# Reading a nanobody interface on a putative gamma-glutamylcyclotransferase

The surface covered by this nanobody (VHH) combines short helices with neighbouring strands and loops, and mixes exposed aromatic rings with polar groups. It belongs to a putative gamma-glutamylcyclotransferase from Flavobacteriaceae, possibly just one domain of that protein. Nothing here is measured: the structures and the effects on binding are all predictions.

Target sequence: MSAIALKQEETENLFIYGTLAFKEVQRSLFKRLVPTEEDSLKNYSKDHIRLPDIPEGSIYPILKFTGNPEDEVKGHVLKITRHELTFTDAYEGESYLRKQVNLKSGLEAWCYVAP

Starting nanobody: EVQLVESGGGLVQPGGSLRLSCAASGRTSSLFIMAWFRQAPGQEREFVAGIILRIDLPLYADSVRGRFTNSRDNSKNTLYLQMNSLRAEDTAVYYCAATRFNAADPSDMQDSFAYWGQGTLVTVSS

A model of the two together, with the target as the first chain:
């Protein structure tokens, strides 16, 4: 199996705006630093919502689709293997859904969004 | 519905040590990150140290790396910050904070945190 063919079959793009961009997290999860590049996701904004039944407004950042091409979320694209994507699914947990998006750079990537 | 209570602040000479505590209560089982922030007079609040609870991974700001250590007790409901080799620039009100979400931006972590304690003052003065 050639290195090029192996790389193509295993490599996924993951767009993140959270702690997976931290080198310490990558070392812990992947046992290596992965290729990481800056990129942006258009038509989304990082919004803040108030949780119900809390005495003061607790604000949680979420990634919200706006459909407005002037809205943009800056983040990072990680190039990881398909096997490593199972590690990031476990790390992010059931509170997030993973979906395919097209980035400002033109790359197709996975992205974790809030339910 | 998460309450954070800091303790352990005080007056200490340069080179000295302090240990801060943050007791968490309420619905703590789904917390993602617990962290320490600090704010000096006239300055913006800044990240100091944190822990990603699911993987028990400590994180540190460059300014405190090697001098401060995060740890937790056996109950996992109390976060400690051991501060060694303290300097005048460490003088600040220290806040414990927590979040349920993995949306922390490496360059602006404080906006990701929903739960905050009231703070404990650390003064480093000769």
């Amino acid at each position: 199996m050639s290195a090029i063919a192996l790389k193509q079959e295993e490599t996924e793009n993951l767009f993140i705006y959270g702690t997976l961009a931290f080198k310490e997290v990558q070392r812990s999860l992947f046992k290596r630093l992965v290729p990481t590049e800056e990129d942006s996701l258009k038509n989304y904004s990082k919004d803040h919502i108030r949780l119900p039944d809390i005495p003061e407004g607790s604000i949680y950042p979420i990634l919200k689709f706006t459909g407005n091409p002037e809205d943009e979320v800056k983040g990072h694209v990680l190039k990881i293997t398909r096997h490593e994507l199972t590690f990031t699914d476990a790390y992010e947990g059931e509170s997030y859904l993973r979906k395919q998006v097209n980035l400002k750079s033109g790359l197709e990537a996975w992205c974790y969004v809030a339910p | 519905e998460v309450q954070l209570v800091e303790s352990g602040g005080g007056l200490v000479q340069p080179g000295g040590s302090l240990r801060l505590s943050c007791a968490a209560s309420g619905r703590t089982s789904s917390l993602f990150i617990m962290a320490w922030f600090r704010q000096a007079p006239g300055q913006e609040r800044e990240f100091v140290a944190g822990i990603i609870l699911r993987i028990d991974l400590p994180l540190y700001a460059d300014s405190v790396r090697g001098r401060f250590t995060n740890s937790r007790d056996n109950s996992k409901n109390t976060l400690y910050l051991q501060m060694n080799s303290l300097r005048a620039e460490d003088t600040a009100v220290y806040y414990c904070a927590a979040t349920r979400f993995n949306a922390a931006d490496p360059s602006d972590m404080q906006d990701s945190f929903a739960y905050w304690g009231q703070g404990t003052l650390v003064t480093v003065s000769s």

Numbering runs sequentially along each chain, without an antibody scheme. Residues belong to the binder unless marked as the target's. At the start, CDR1 and CDR2 gather around target Y91, and CDR2 also lies along the helix carrying target E24, V25 and S28. CDR3 spans target T19, F22, Y60 and P61. Each mutant is built on, and compared with, the template, meaning the best design so far.

## CDR2 and the C-terminal part of CDR3

What does I52F, in CDR2, do to the interface?

Prediction: The mutant scores level with the template. I52 packs against target T19 and Y91, whereas the larger phenylalanine keeps T19, leaves Y91 and reaches target F22 and V25. Framework R65 also loses its salt bridge to target E24. The gains and losses appear to cancel, and I52 stays.

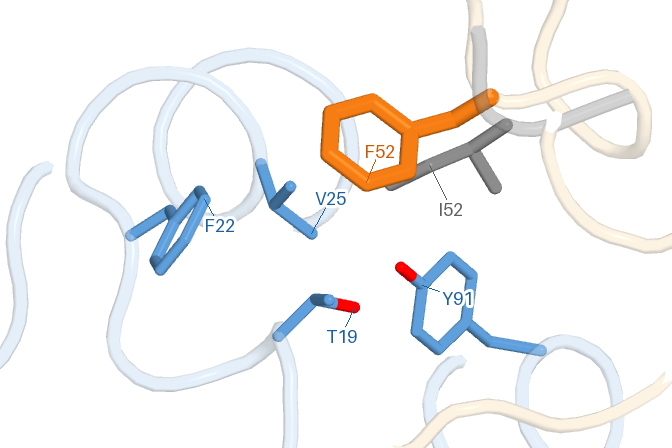
I52F beside target T19, F22, V25 and Y91, with the old side chain gray, the new one orange and target residues blue. In every panel, a dashed line is a polar contact in that particular model; a bond that most other predictions lack is treated as absent in the text.

How does D111N, in CDR3, fare?

Prediction: The modelled interface is essentially unchanged. D111 only grazes target P61, and the neutral asparagine finds no lasting partner. A charge so loosely engaged probably contributes little, and the change is dropped.

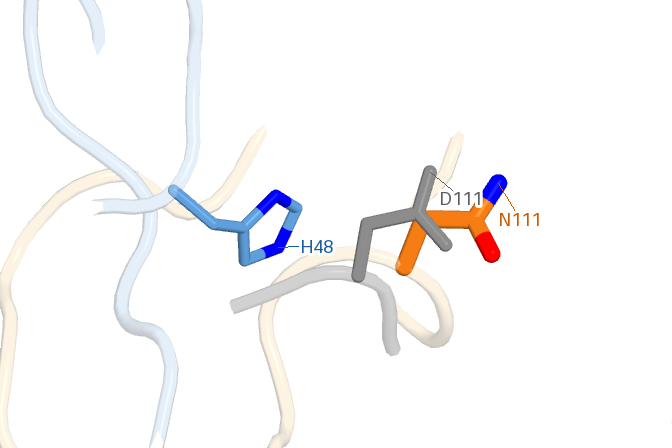
D111N, shown with target H48.

What follows from S112R, one position along?

Prediction: Binding is expected to stay about the same. Serine merely brushes target P61, while the long arginine packs against it. However, P106 and M109 both lose their packing on target F22, which may offset the gain. The template keeps serine.

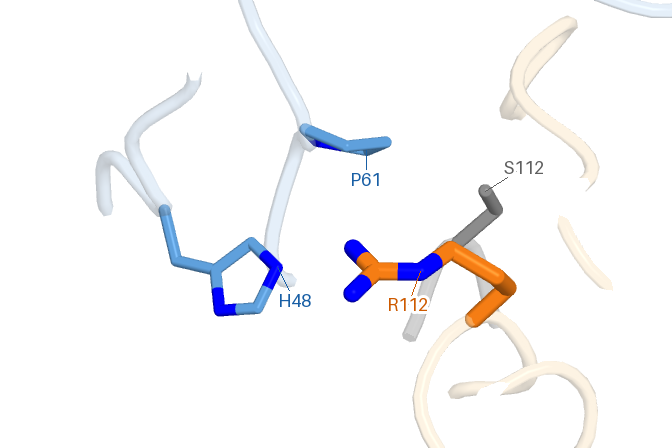
S112R with target H48 and P61.

What is the effect of A114V in CDR3?

Prediction: It scores about the same as the template and is not adopted. Alanine rests against target Y60, but valine gives that up and only skims target I59. A larger hydrophobic side chain does not automatically make more contact.

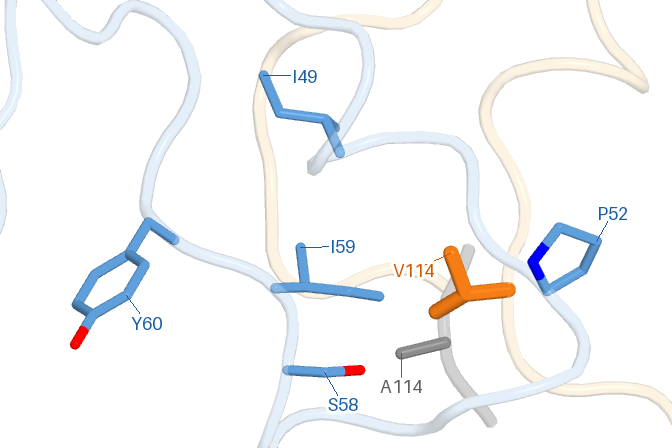
A114V among target I49, P52, S58, I59 and Y60.

How does D111E compare with the template?

Prediction: Again there is no real difference. Glutamate keeps the charge and adds length, yet exchanges the glancing contact with target P61 for nothing stable. N102 also stops packing on target T19. With three polar residues performing alike, position 111 looks peripheral, and D111 remains.

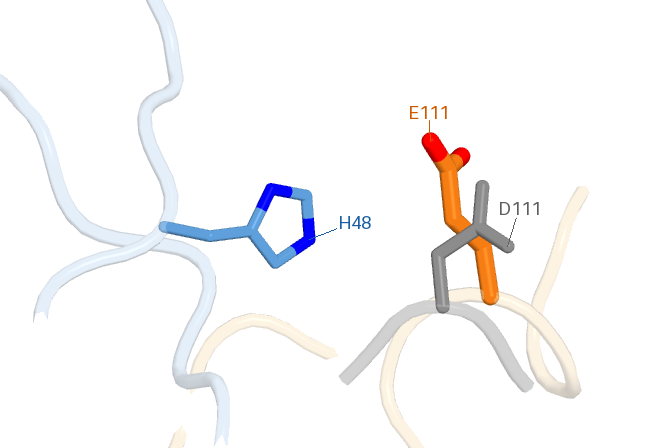
D111E, shown with target H48.

## Across the CDR loops

What happens with N102Y/D105E/Y115F, all in CDR3?

Prediction: The mutant scores on a par with the template and is set aside. N102 hydrogen-bonds to target T19, at both backbone and side chain, to target E92 and, through its own backbone, to target Y96. Tyrosine replaces this network with packing on target G18, T19 and F22, which may compensate.

Position 105 swaps faint contacts with target Y17 and F22 for one with target K74. Position 115 loses its light touch on target I54 and S58, and P106 stops packing on target F22. The separate effects of the three changes cannot be untangled.

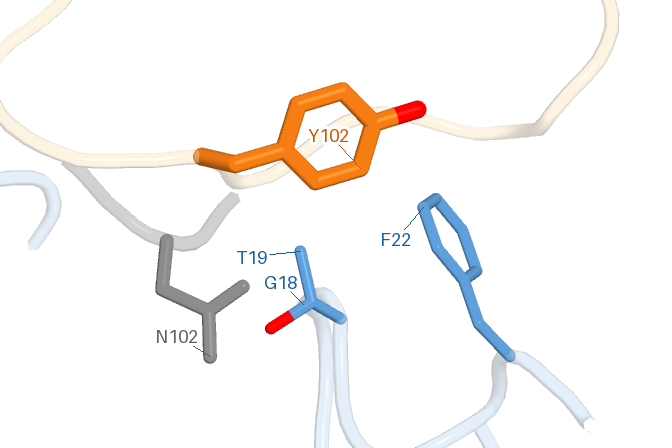
N102Y with target G18, T19 and F22, the old binder overlaid on the new pose.

How does R54Y/L59S/R100L, spanning CDR2 and CDR3, perform?

Prediction: It is expected to be a far weaker binder, and the model cannot place it reliably on the target. In the template, R54 hydrogen-bonds to the backbone of target A90 and Y91 and packs on Y91. L59 lies against target F22 and E24, while R100 has no regular partner. Disturbing two CDR2 contacts at once is a plausible cause, but no single change can be blamed. All three are discarded.

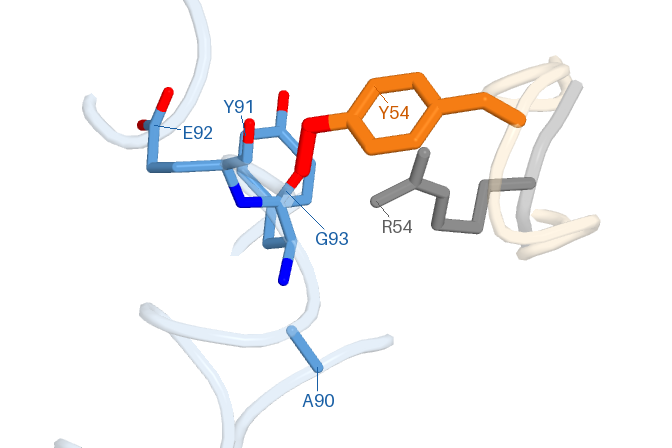
R54Y with target A90, Y91, E92 and G93.

What comes of S29I/A103S/M109I, in CDR1 and CDR3?

Prediction: The modelled interface improves, and this mutant becomes the template. A103 packs on target Y17 and P61, whereas serine's hydroxyl forms a hydrogen bond to target K46. I109 preserves methionine's hydrophobic contact with target F22. I29 lightly meets target E56 and S58, where serine had no consistent contact.

The binder also shifts. F32 gains packing on target Y60, and framework F47 on target E24. L57 moves from target E24 and V25 to target Y91, and I52 leaves target T19. The new hydrogen bond may help, but the credit belongs to the three changes together.

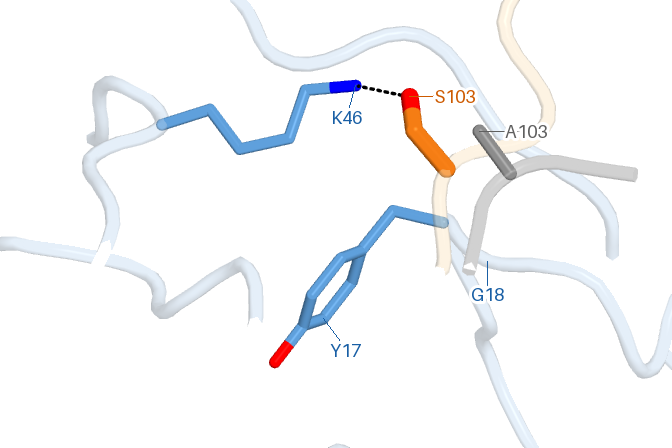
A103S with target Y17, G18 and K46, the old binder overlaid on the new pose.

What does P106S, in the middle of CDR3, do?

Prediction: It scores above the template and is carried forward. Proline and serine both only graze target F22, and F32 and N102 lose packing on target Y60, so the contacts do not explain the gain. Removing proline's backbone constraint may let the loop settle more comfortably.

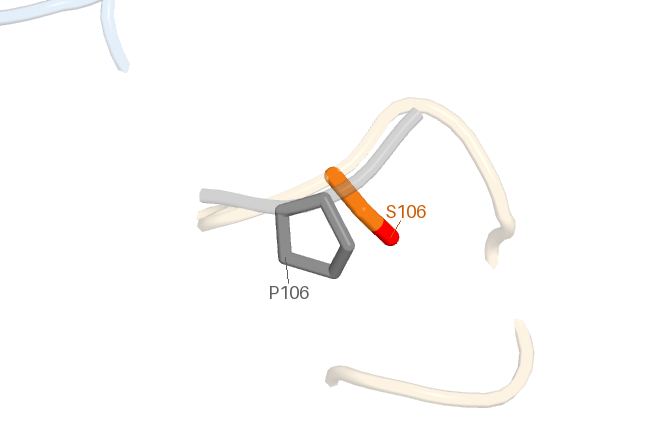
P106S, with no target residue near enough to be drawn.

How does I33K/L59K/N102V, with a change in each CDR, fare?

Prediction: The modelled interface deteriorates sharply, and the mutant is rejected. I33 packs on target T19 and L59 on target V25, but neither lysine holds a contact. Valine gives up the hydrogen bonds from N102 to target T19 and E92 and lies against target L51 and Y60, with the binder docked differently. Charges at two packing positions and the loss of a polar anchor could each contribute.

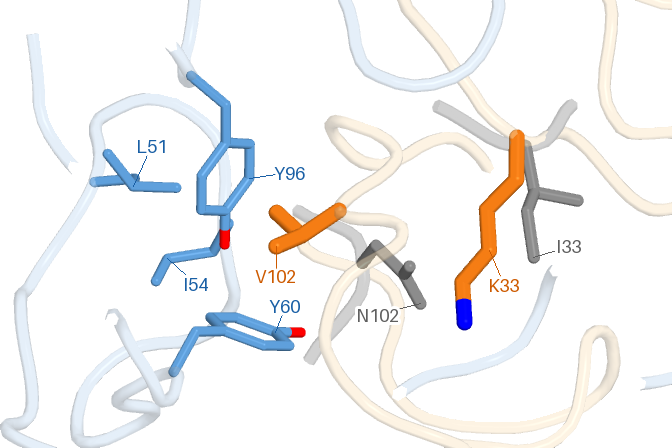
N102V and I33K with target L51, I54, Y60 and Y96, the old binder overlaid on the new pose.

## The rim of the site

What is the effect of R27L in CDR1?

Prediction: The mutant scores far below the template, so R27 stays. Both side chains only skim target E56, but the binder shifts. F32 loses target T19 and Y91, and N102 loses its hydrogen bond to the target T19 backbone. D62 gains a salt bridge to target K23, and R100 packs on target I54 and Y60, evidently without making up the loss. The local contacts do not explain why the binder moves.

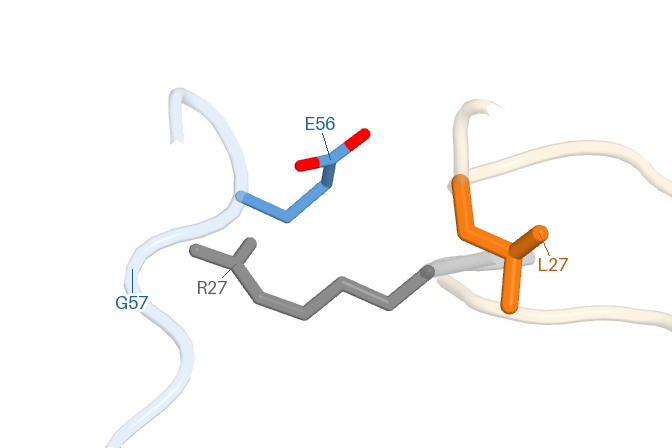
R27L beside target E56 and G57.

What does the charge reversal R100E, near the start of CDR3, bring?

Prediction: This is expected to be a stronger binder, and it becomes the template. Arginine and glutamate each make only marginal contact with target I59, so no new interaction accounts for the result. An effect on overall electrostatics or loop shape is possible.

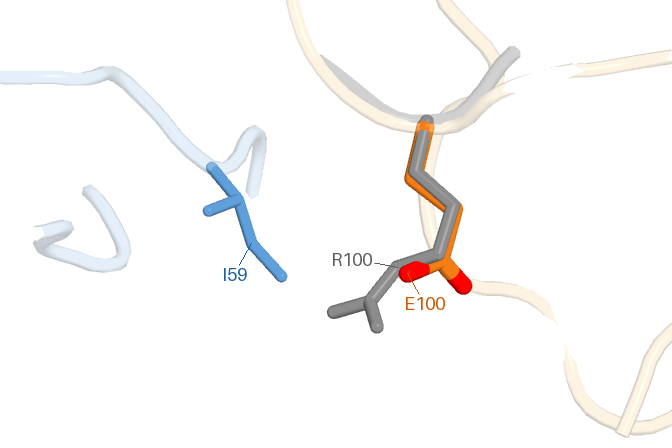
R100E next to target I59.

How does R27L behave now that the template carries E100?

Prediction: This time it scores level with the template and is not kept. R27 has no stable contact here, and leucine just brushes target E56. S30 gains a backbone-to-backbone hydrogen bond with target G57, and D62 packs on the target's R27. The two R27L mutants differ only at position 100, so E100 may make the pose less sensitive, although variation between predictions could also be responsible.

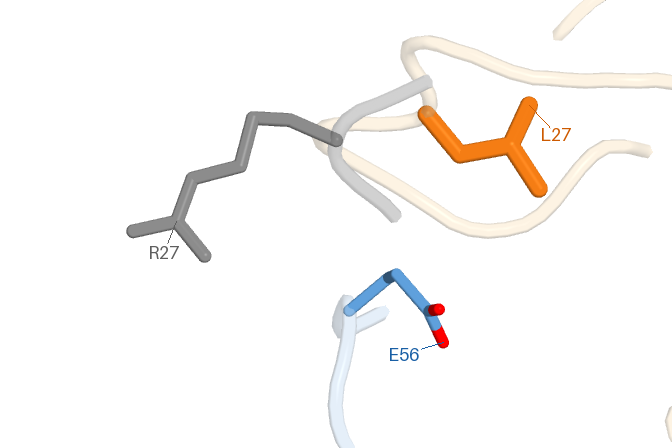
R27L beside target E56.

What happens with S106F in CDR3?

Prediction: The modelled interface deteriorates, and serine is retained. S106 lightly touches target F22 and H76. Phenylalanine, for all its size, still only grazes target F22, and S103 loses its hydrogen bond to target K46. Since serine outperforms both proline and phenylalanine, a small, flexible, polar residue seems to suit this part of the loop.

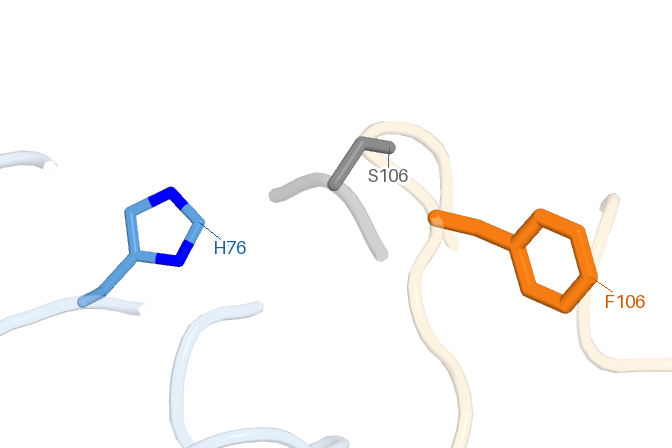
S106F with target H76.

## Facing target T19 and Y91

What does N102V do on its own?

Prediction: It is expected to be a much weaker binder and is discarded. Asparagine's amide can both donate and accept hydrogen bonds, which suits target T19 and E92, and valine's side chain can do neither. V102 instead makes backbone-to-backbone hydrogen bonds with target T19 and I59 and packs on target Y60 and P61.

F32 loses target Y91, and the binder's R27 comes close to the like-charged target R50. New contacts from I29 to target E56 and from S30 to target S58 do not rescue the mutant. Tyrosine was tolerated at 102 in an earlier combination, so valine may fail because it supplies neither the amide's bonds nor the ring's packing on target G18, T19 and F22.

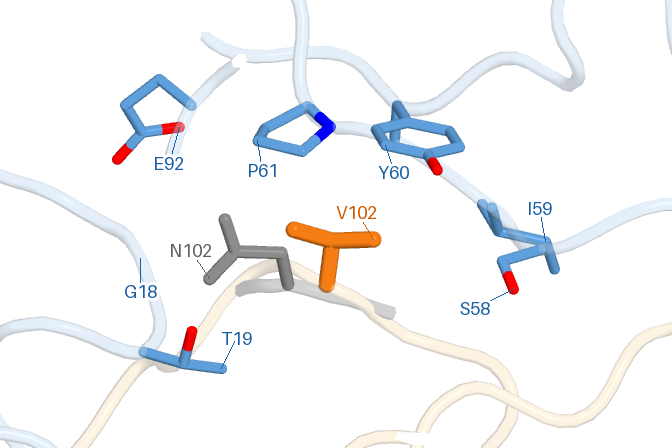
N102V among target G18, T19, S58, I59, Y60, P61 and E92.

What does R54Y, in CDR2, do on its own?

Prediction: It scores below the template, which keeps R54. Arginine hydrogen-bonds to the backbone of both target A90 and Y91, while tyrosine holds only Y91. S103 gains a hydrogen bond and packing with target H48, but these do not restore the balance. Arginine's several donors probably suit the carbonyls at this helix end better than a single hydroxyl does. The change may therefore account for part of the loss in R54Y/L59S/R100L.

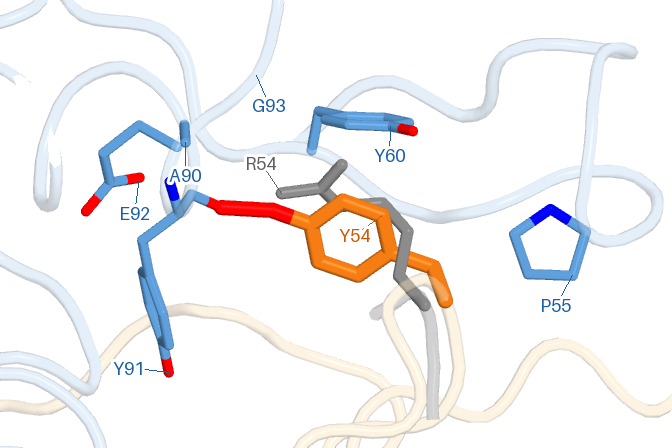
R54Y with target P55, Y60, A90, Y91, E92 and G93.

## The whole interface

The best design is S29I/R100E/A103S/P106S/M109I. It scores far above the starting nanobody, and its interface is modelled with confidence.

Final sequence: EVQLVESGGGLVQPGGSLRLSCAASGRTISLFIMAWFRQAPGQEREFVAGIILRIDLPLYADSVRGRFTNSRDNSKNTLYLQMNSLRAEDTAVYYCAATEFNSADSSDIQDSFAYWGQGTLVTVSS

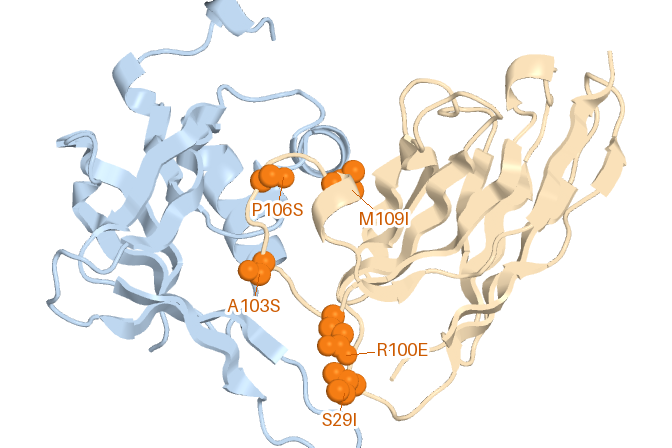
The final complex, with the target pale blue, the binder pale orange and side chains that differ from the start as orange spheres.

What does this target want from a binder? The predictions favor polar anchors set among hydrophobic contacts. Asparagine at 102 bonds to target T19 and E92, and arginine at 54 to the backbone of target A90 and Y91. Serine at 103 reaches target K46, though it was never tested alone. Nonpolar F32, I52, I55 and L57 surround target Y91, while L59 covers target V25, I109 meets target F22, and F101 lies on target H48 and I59.

At the rim, the predictions favor serine at 106 and glutamate over arginine at 100, although neither makes much contact. The changes tried at 111, 112 and 114 offer no advantage. The ones to avoid are valine at 102, tyrosine at 54 and phenylalanine at 106. Lysine at 33 and lysine or serine at 59 are suspect, but appear only in combinations. Leucine at 27 is neutral at best.